The site on this target, the bacterial 3-phenylpropionate/trans-cinnamate dioxygenase ferredoxin subunit, poses a mixed chemical problem. Acidic side chains, which are costly to bury without a partner, lie beside an exposed tryptophan, a leucine and a proline. The binder, an antibody Fv, has to accommodate both kinds of surface. All structures and outcomes here are computed predictions about the interface, not measurements.

Target sequence: MPEFEVTRVTAVQEGEARGFVVGREEIVLCKVDGEIYALQGLCSHEALPLDGGEVEDGILTCEWHGARFDVRTGAVCSPPASVALRGFDTRVDDEGRVFVTIG

Starting design: VH: QVQLVESGGGVVQPGRSLRLSCAASGFTINDHNMHWVRQTTGKGLEWVAIIFRGRDIKYYADSVKGRLTISRDNSKNTLYLQMNSLRVEDTALYYCARGMYRIGRYYGAFDIWGQGTMVTVSS VL: DIQMTQSPSTLSASVGDRVTITCRASQSIDNKLAWYQQKPGKAPNLLIYKASKLHSGVPSRFSGSGSGTEFTLTISSLQPDDFATYYCQQSQLPRTFGQGTRVEIK

In silico complex, binder last:
């Protein structure tokens, strides 16, 4: 499975959903309690962008219709979404580089 | 300074088309969610459409879906609203507006508005 | 769609008065509410975002409060520049506005 260097851990703040295009995938990176998680970058409800959404208590909220997702698992926490977000494996190296495995 | 200037409004008959333009200066439109909002004395302010920053993803109010199309031309730093099959109820002052954005967050408000361009649809 | 209802529709007040405008959402919008001021012949200007955050350059006599379905814009001491129409706006899609509150000189 290809691994891509995406950003630095310092570029992703607690409370943020930062959007990236990696290969052919839109993804968002979220930081929860210092840990980086990667999810699909488009909301499963109507494929609207998740970047810029609020992350609070490990829950990502899509700003457009208010769907909520568990950041760690991608699971739906509230409507209008009914399908979990795809998650991707992440790795942070000693230099603070964030890698995401696509595929 | 940051500015939005709309143009292209006018008087047209029902069923006809117009294209509105919104020229941006002082910022790059592709870096922001950009919107059209219209205003009448009867219905007040009505959101029309969004085009998302950096993407060709668009979303429309039900009242205009299939008839109005939002777009942008990054080389001209200009937002457009193509208006087809116009109806009397589309008569309004049309604003373009910038969605408020700070690093990593949208705040759901419009922080910059143009002064509007008037569209009148009448027979 | 989320309906936004403002009250009152019109308010007469004198310079120095404390003015309160209420906005009610048809369902919870958490704190995703903005307030705008609009003067005749001008575009709306942002006052408050995220229910209570004052936009840059807006005088501190303006404040916002509320969450869920009920929100309030307060002008602590009305100034001559504050006679205008005020709108609330919720930020889900489609975005929707209240019908407006016109603040007039008494």
């Amino acid at each position: 499975m290809p691994e891509f260097e995406v950003t630095r851990v310092t570029a992703v703040q607690e409370g943020e959903a930062r959007g990236f295009v990696v290969g052919r995938e839109e993804i968002v990176l979220c930081k929860v309690d210092g840990e980086i998680y990667a999810l699909q970058g488009l909301c499963s409800h109507e494929a609207l962008p998740l970047d810029g959404g609020e992350v609070e208590d490990g829950i990502l909220t899509c700003e457009w219709h208010g769907a909520r997702f568990d950041v760690r698992t991608g699971a739906v926490c509230s409507p209008p979404a009914s399908v979990a977000l795809r998650g991707f494996d992440t790795r942070v190296d000693d230099e603070g580089r964030v890698f995401v495995t696509i595929g | 300074q940051v500015q939005l200037v709309e143009s292209g409004g006018g008087v047209v008959q029902p069923g006809r088309s117009l294209r509105l333009s919104c020229a941006a200066s002082g910022f790059t439109i592709n870096d922001h969610n950009m919107h059209w909002v219209r205003q009448t004395t009867g219905k007040g302010l009505e959101w029309v459409a969004i085009i998302f920053r950096g993407r060709d993803i668009k979303y429309y109010a039900d009242s205009v879906k299939g008839r109005l199309t939002i777009s942008r031309d990054n080389s001209k730093n200009t937002l457009y609203l193509q208006m087809n099959s116009l109806r009397v109820e589309d008569t309004a002052l049309y604003y373009c507006a910038r969605g408020m954005y700070r690093i990593g967050r949208y705040y759901g408000a419009f922080d910059i508005w143009g002064q509007g361009t008037m569209v009148t649809v009448s027979s | 769609d989320i309906q936004m209802t403002q009250s009152p529709s019109t308010l007469s007040a004198s310079v120095g008065d404390r003015v309160t405008i209420t906005c009610r959402a048809s369902q919870s919008i958490d704190n995703k509410l903005a307030w705008y001021q609009q003067k005749p012949g001008k575009a709306p200007n942002l006052l408050i975002y995220k229910a209570s955050k004052l936009h840059s350059g807006v005088p501190s006599r303006f404040s916002g409060s509320g969450s869920g379905t009920e929100f309030t814009l307060t002008i602590s001491s009305l100034q001559p520049d504050d006679f205008a129409t005020y709108y609330c706006q919720q930020s889900q899609l489609p975005r929707t506005f209240g019908q407006g509150t016109r603040v007039e000189i008494k």

Numbering is sequential along each chain. Binder residues are marked VH or VL, and unmarked residues belong to the target. Each design modifies the baseline, the best sequence so far.

## Design 1

The swaps are VH Phe52Gln, VH Tyr59Glu and VL Lys32Val. In CDR-H2, VH Phe52 rests against Leu48, Pro49 and Trp64, while VH Tyr59 hydrogen-bonds to Glu46 and His65. VL Lys32, in CDR-L1, forms salt bridges with Glu54 and Glu63.

With these swaps, the binder likely ranks far below the baseline. No reliable pose emerges. Losing aromatic surface and making the binder more negative could both hurt at this acidic site.

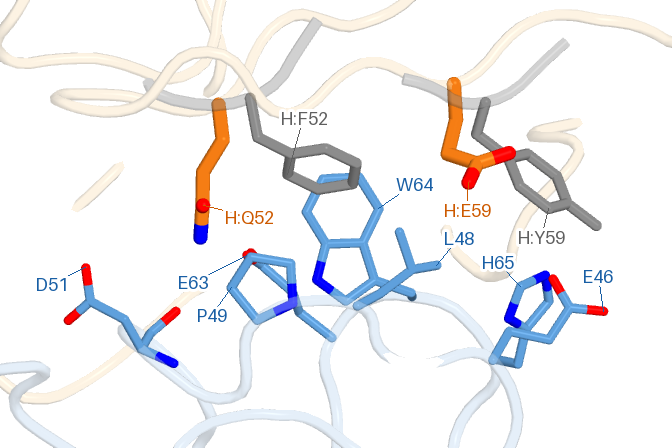
VH Phe52Gln and VH Tyr59Glu near Glu46, Leu48, Pro49, Trp64 and His65, with old side chains gray, new ones orange and target residues blue. Each close-up shows one of several predicted models, with close polar atoms joined by dashes; only those that persist from model to model count as bonds in the text.

## Design 2

This design combines VH Phe52Asn, VH Ile57Leu and VL Leu93Gln. VH Phe52 and VH Ile57 share Pro49. VL Leu93, in CDR-L3, lies against Trp64 and His65 and hydrogen-bonds to both through its backbone.

Following these swaps, predicted binding is much weaker. The model cannot place the binder with confidence, perhaps because amides make poor covers for a nonpolar patch.

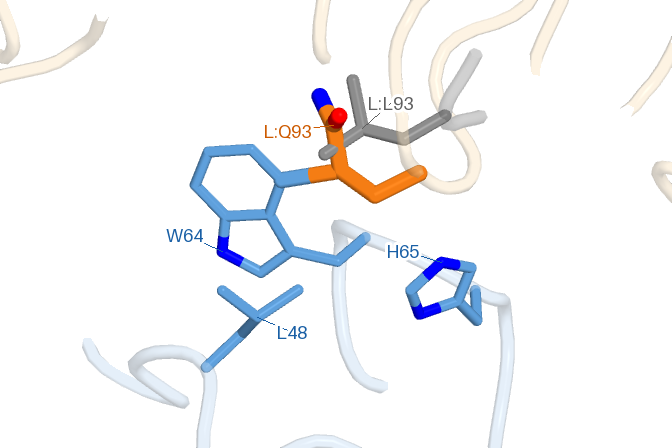
VL Leu93Gln beside Leu48, Trp64 and His65.

## Design 3

VH Tyr106Arg comes with VL Gln92Leu. VH Tyr106, in CDR-H3, hydrogen-bonds to Asp51, pairs backbones with Gly52 and leans on Trp64. VL Gln92 touches His65.

In summary, the pair is a predicted setback. The pose is too uncertain for contacts to explain it.

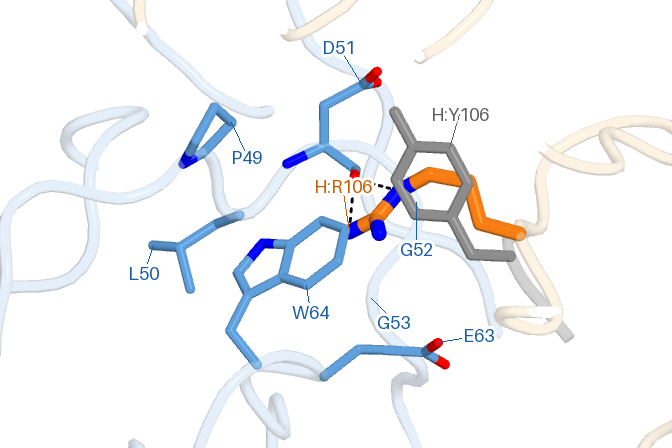
VH Tyr106Arg near Asp51, Gly52, Glu63 and Trp64.

## Design 4

CDR-H3 receives VH Arg102Ile, VH Ile103Asn and VH Tyr106Val. VH Arg102 has no lasting target contact, VH Ile103 grazes Glu16, and VH Tyr106 spans Asp51, Gly52 and Trp64.

Our calculations indicate that these swaps strongly favor complex formation, and this becomes the baseline. VH Val106 keeps the Gly52 backbone bond and the Trp64 contact but gives up Asp51. The other two positions remain peripheral. A compact nonpolar residue may seat the loop better, but the contacts do not explain so large a gain, and no swap is isolated.

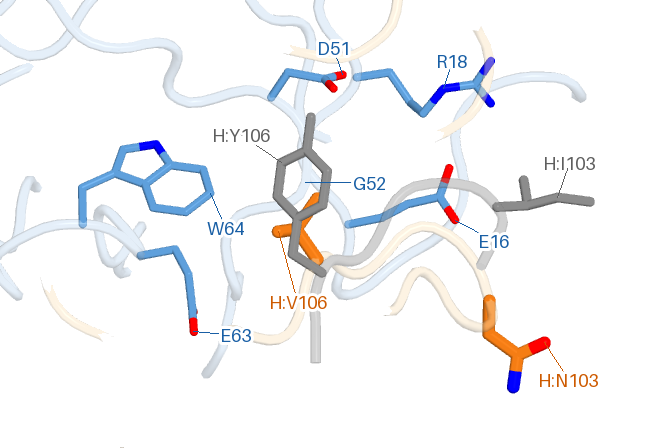
VH Tyr106Val and VH Ile103Asn near Glu16, Asp51, Gly52 and Trp64.

## Design 5

The swaps are VH Asn33Arg, VH Val106Thr and VH Gly108Ser. VH Asn33, in CDR-H1, brushes Trp64, VH Val106 sits against Gly52 and Trp64, and VH Gly108 skims Glu63.

With them, the binder likely ranks far below the baseline. No dependable pose results. Added bulk and polarity around the tryptophan are plausible causes.

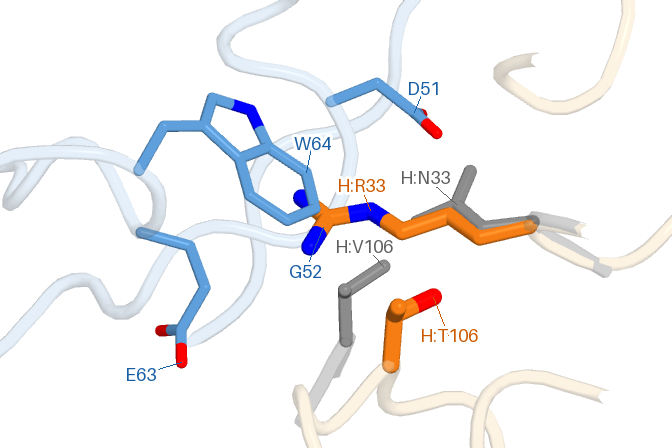
VH Val106Thr and VH Asn33Arg laid onto the earlier pose, near Asp51, Gly52, Glu63 and Trp64.

## Design 6

Histidine enters through VH Arg55His, VH Arg105His and VL Leu93His. The VH arginines form salt bridges with Glu26 and Glu54 respectively, and VL Leu93 holds Trp64 and His65.

Following these swaps, modelled binding is far weaker. The pose shifts: VH His55 hydrogen-bonds to Glu26, VH His105 meets Gln13, and VL His93 loses the backbone bonds. Shorter and mostly neutral, histidine probably substitutes poorly for arginine opposite a carboxylate.

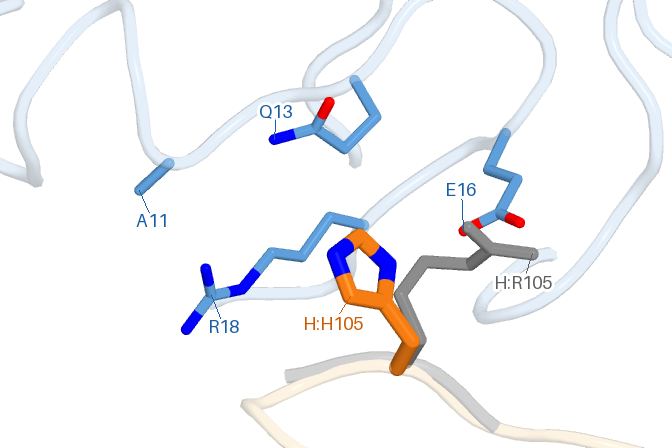
VH Arg105His near Ala11, Gln13, Glu16 and Arg18, with the old binder laid onto the new pose.

## Design 7

VL Lys32Arg accompanies VL Gln92Leu. In the baseline, VL Lys32 pairs with Glu63, and VL Gln92 touches Trp64 and His65.

Together they are a predicted improvement, and both carry forward. VL Arg32 bridges Glu54 as well as Glu63, VL Leu92 lies against Trp64, and VH Tyr59 and VL Leu93 regain contact with His65. Arginine's broad charged tip may suit the neighboring acids. VL Gln92Leu also appears in design 3, so its own contribution is unclear.

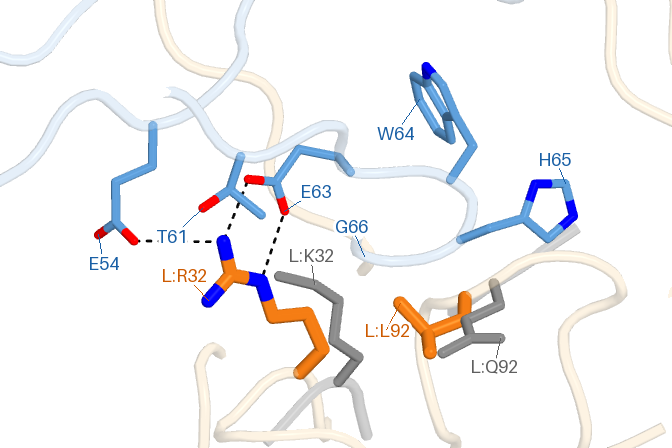
VL Gln92Leu and VL Lys32Arg near Glu54, Glu63, Trp64 and His65.

## Design 8

The only swap is VH Asn103Leu, at a CDR-H3 position that just reaches Glu16 and Arg18.

Our calculations indicate that it is about neutral toward complex formation, and the baseline stands. Leucine's contacts are equally faint, suggesting that this position is too peripheral for the swap to matter.

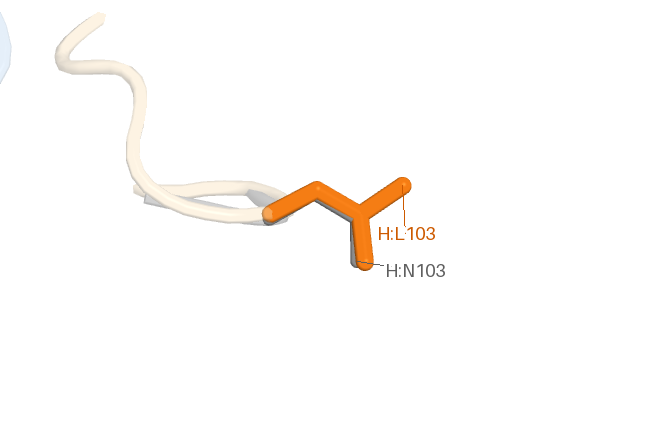
VH Asn103Leu, with no target residue close enough to be drawn.

## Design 9

VL Arg95Phe changes a CDR-L3 residue that only grazes Trp64.

With this swap, the binder likely ranks above the baseline, which it replaces. VL Phe95 settles against Trp64, as does VH Asn33, and VL Arg32 gains a hydrogen bond to the Cys62 backbone. The VL salt bridges to Glu54 and the contact between VL Leu92 and Trp64 are lost. An aromatic ring probably shelters the indole better than a charged side chain does.

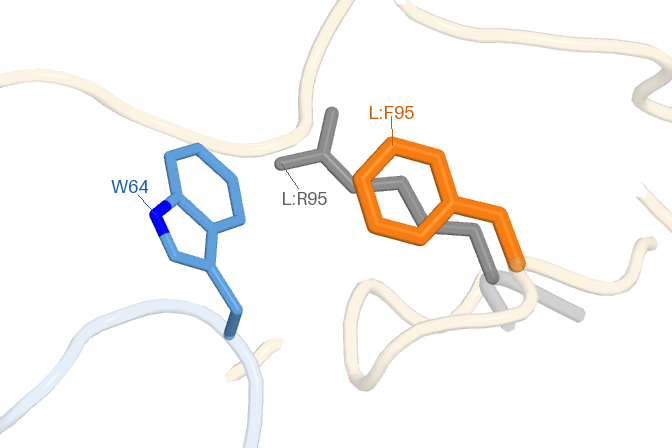
VL Arg95Phe beside Trp64.

## Design 10

The swaps are VH Gly108Tyr and VL Leu92Ser. VH Gly108 lies at the fringe of Glu63 and Trp64, and VL Leu92 rests on His65.

Following them, predicted binding is much weaker. VH Tyr108 presses against Glu63 and Trp64, but VH Asn33 and VH Val106 lose Trp64, and VL Ser92 scarcely reaches His65. The ring may displace its neighbors while serine leaves a gap.

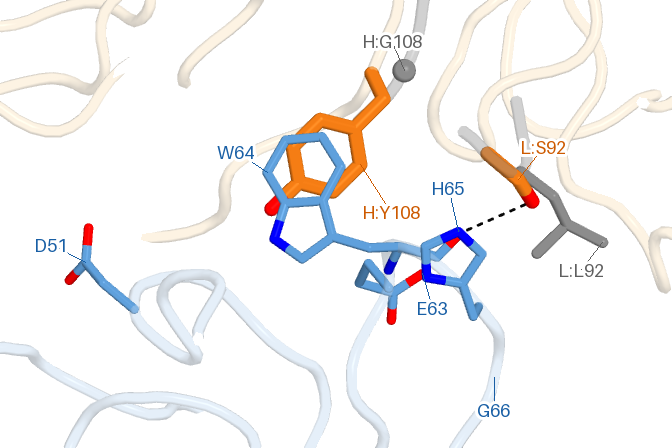
VL Leu92Ser and VH Gly108Tyr near Glu63, Trp64 and His65.

## Design 11

CDR-H3 takes VH Arg105Ile, VH Val106Thr and VH Gly108Arg. VH Arg105 bridges Glu54 and Glu63 and bonds to the Gly52 backbone. VH Val106 contacts Gly52, Glu63 and Trp64, the last two of which VH Gly108 skims.

The predicted result is a large setback. VH Ile105 touches Glu54 without pairing its charge, and VH Thr106 loses Glu63. VH Arg108 forms a salt bridge with Glu63, but VL Arg32 loses its bonds to the target backbone. Crowding at VH position 108 would fit designs 5 and 10 too, though it is never tested alone.

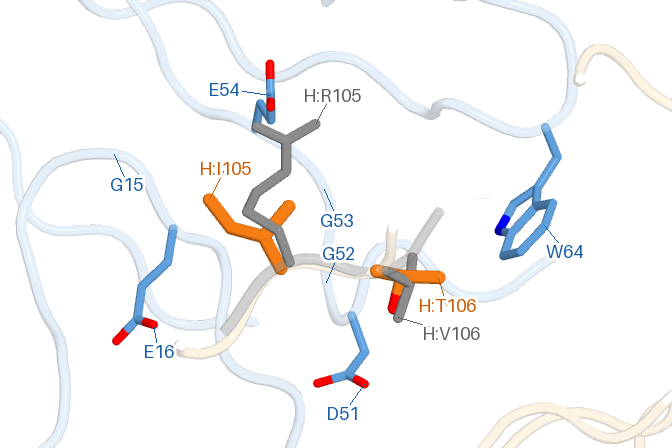
VH Val106Thr and VH Arg105Ile near Gly52, Glu54 and Trp64.

## Design 12

This design combines VH Arg53His, VH Tyr107Phe and VL Leu93Ile. VH Arg53, in CDR-H2, pairs with Asp51, VH Tyr107 brushes Glu63 and Trp64, and VL Leu93 holds Trp64 and His65.

Our calculations indicate that these swaps disfavor complex formation. VH Phe107 stays marginal and VL Ile93 keeps the backbone bonds, while VH Asn33 loses Trp64. VH His53 offers Asp51 only a hydrogen bond, a possible cause even though VH Arg55 takes up a salt bridge there.

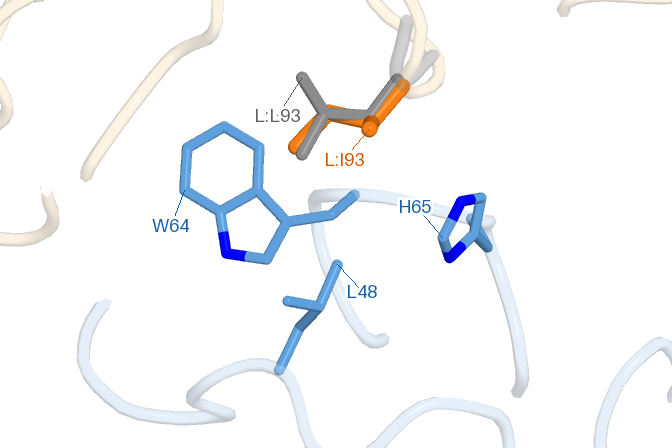
VL Leu93Ile beside Leu48, Trp64 and His65.

## Design 13

VH Gly104Asn comes with VL Leu92Tyr. VH Gly104, in CDR-H3, lightly touches Glu16 and Gly52, and VL Leu92 contacts His65.

With these swaps, the binder likely ranks alongside the baseline, which is kept. VH Asn104 hydrogen-bonds to Glu16, and VL Tyr92 spreads over Glu63, His65 and Gly66. Losses elsewhere, including the bond from VH Tyr59 to Glu46, may cancel these gains.

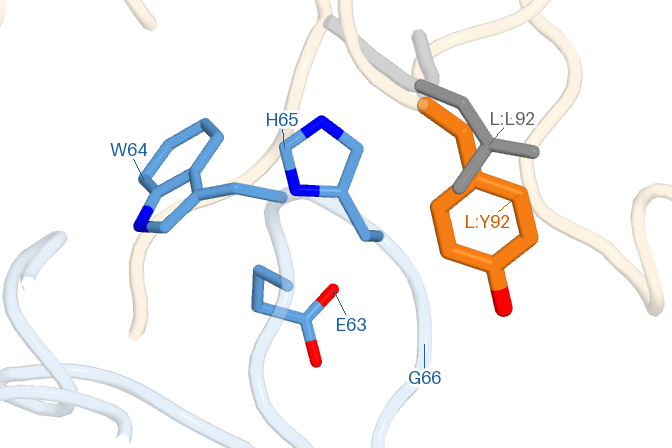
VL Leu92Tyr beside Glu63, Trp64, His65 and Gly66.

## Design 14

VH Phe52Met alone replaces the ring that meets Leu48, Pro49 and Trp64.

Following this swap, predicted binding is weaker. Methionine keeps Pro49 and Trp64 but misses Leu48, and VH Tyr59 loses its bond to Glu46. Nonpolar character seems insufficient here without the breadth of the phenyl ring.

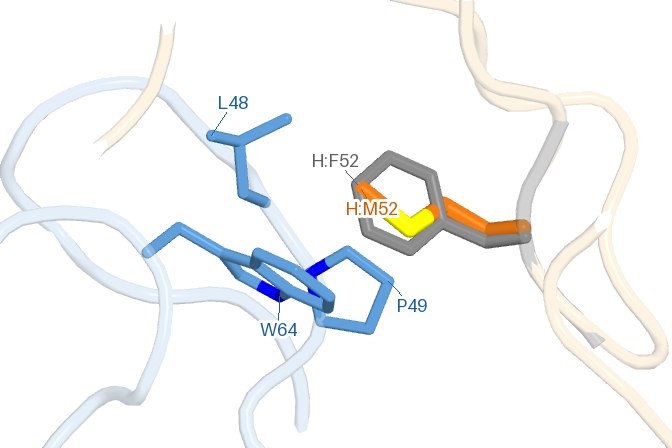
VH Phe52Met against Leu48, Pro49 and Trp64.

## Design 15

The swaps are VH Phe52Tyr, VH Asn103Asp and VH Gly104Ala. VH Phe52 covers Leu48, Pro49 and Trp64, while the other two graze Glu16.

Overall, this is a large predicted setback. VH Tyr52 keeps the same partners and VH Ala104 rests on Glu16, but VL Arg32 loses its bonds to the target backbone. The contacts do not single out a cause. A buried hydroxyl, an acid near Glu16 or a stiffer loop could each contribute.

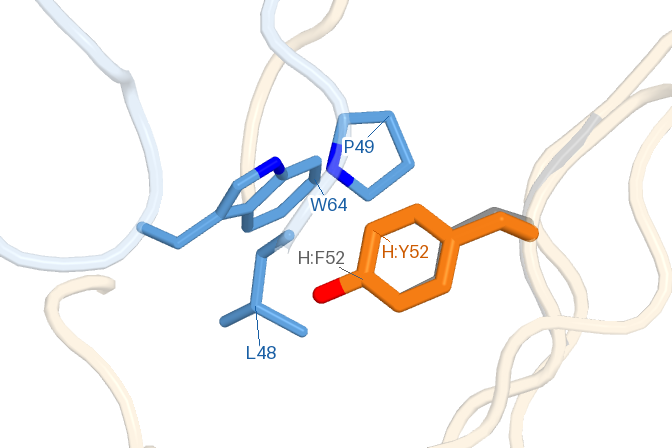
VH Phe52Tyr against Leu48, Pro49 and Trp64.

## Design 16

VH Asn103Arg joins VH Val106Arg. VH Asn103 is at the edge of Glu16, and VH Val106 lies against Gly52, Glu63 and Trp64.

Our calculations indicate that the pair disfavors complex formation. VH Arg103 stays peripheral. VH Arg106 keeps the Gly52 bond and gains a salt bridge with Asp51, but it loses Glu63, and VH Asn33 loses Trp64. As design 3 also suggests, a long charged side chain may fit poorly here despite the nearby acids.

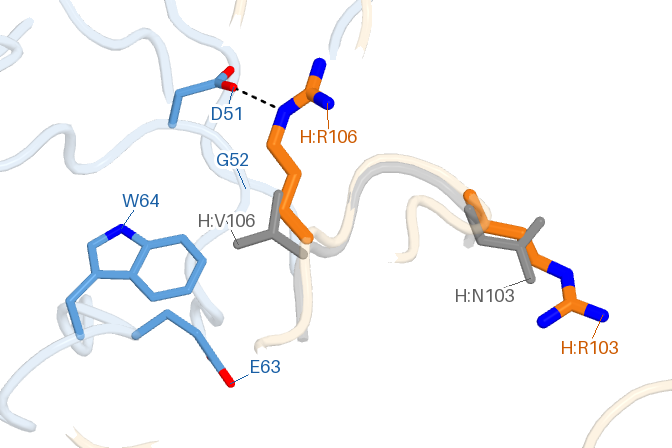
VH Val106Arg and VH Asn103Arg near Asp51, Gly52, Glu63 and Trp64.

## What the predictions favor

The best overall is design 9, which has a confidently modelled interface and is predicted to bind far better than the start. It carries VH Arg102Ile, VH Ile103Asn, VH Tyr106Val, VL Lys32Arg, VL Gln92Leu and VL Arg95Phe.

Final sequence: VH: QVQLVESGGGVVQPGRSLRLSCAASGFTINDHNMHWVRQTTGKGLEWVAIIFRGRDIKYYADSVKGRLTISRDNSKNTLYLQMNSLRVEDTALYYCARGMYINGRVYGAFDIWGQGTMVTVSS VL: DIQMTQSPSTLSASVGDRVTITCRASQSIDNRLAWYQQKPGKAPNLLIYKASKLHSGVPSRFSGSGSGTEFTLTISSLQPDDFATYYCQQSLLPFTFGQGTRVEIK

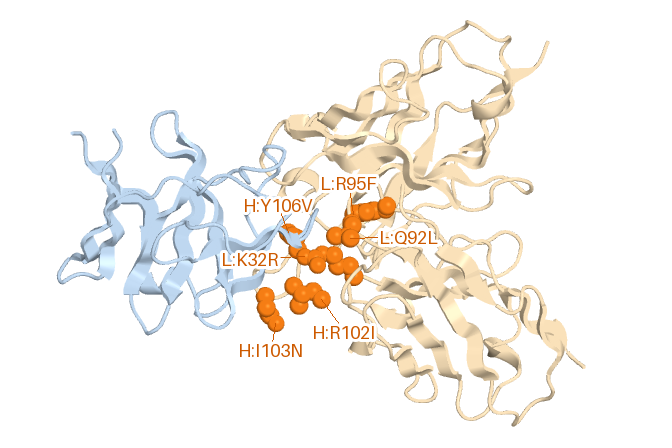
The whole final complex, with the target pale blue, the binder pale orange and the side chains that differ from the start as orange spheres.

The predictions favor a largely nonpolar enclosure for Trp64, built from VH Phe52, VH Val106, VL Leu93 and VL Phe95. The two phenylalanines have the clearest support, since single swaps test them. VH Phe52, VH Ile57 and VH Tyr59 cover Leu48 and Pro49, while VH Val106 and VL Leu93 supply backbone hydrogen bonds. Beside His65, VL position 92 appears to accept leucine or tyrosine.

Around this core, the favored design sets positive charges opposite the acids: VH Arg53 at Asp51, VH Arg55 at Glu26, VH Arg105 at Glu54 and Glu63, and VL Arg32 and VL Lys50 at Glu63.

The predictions argue against replacing VH Phe52, removing those VH arginines, enlarging VH Gly108, or putting threonine or arginine at VH position 106, although most of this evidence comes from combined swaps. An added salt bridge or hydrogen bond does not reliably help when the contacts around Trp64 and Glu63 suffer.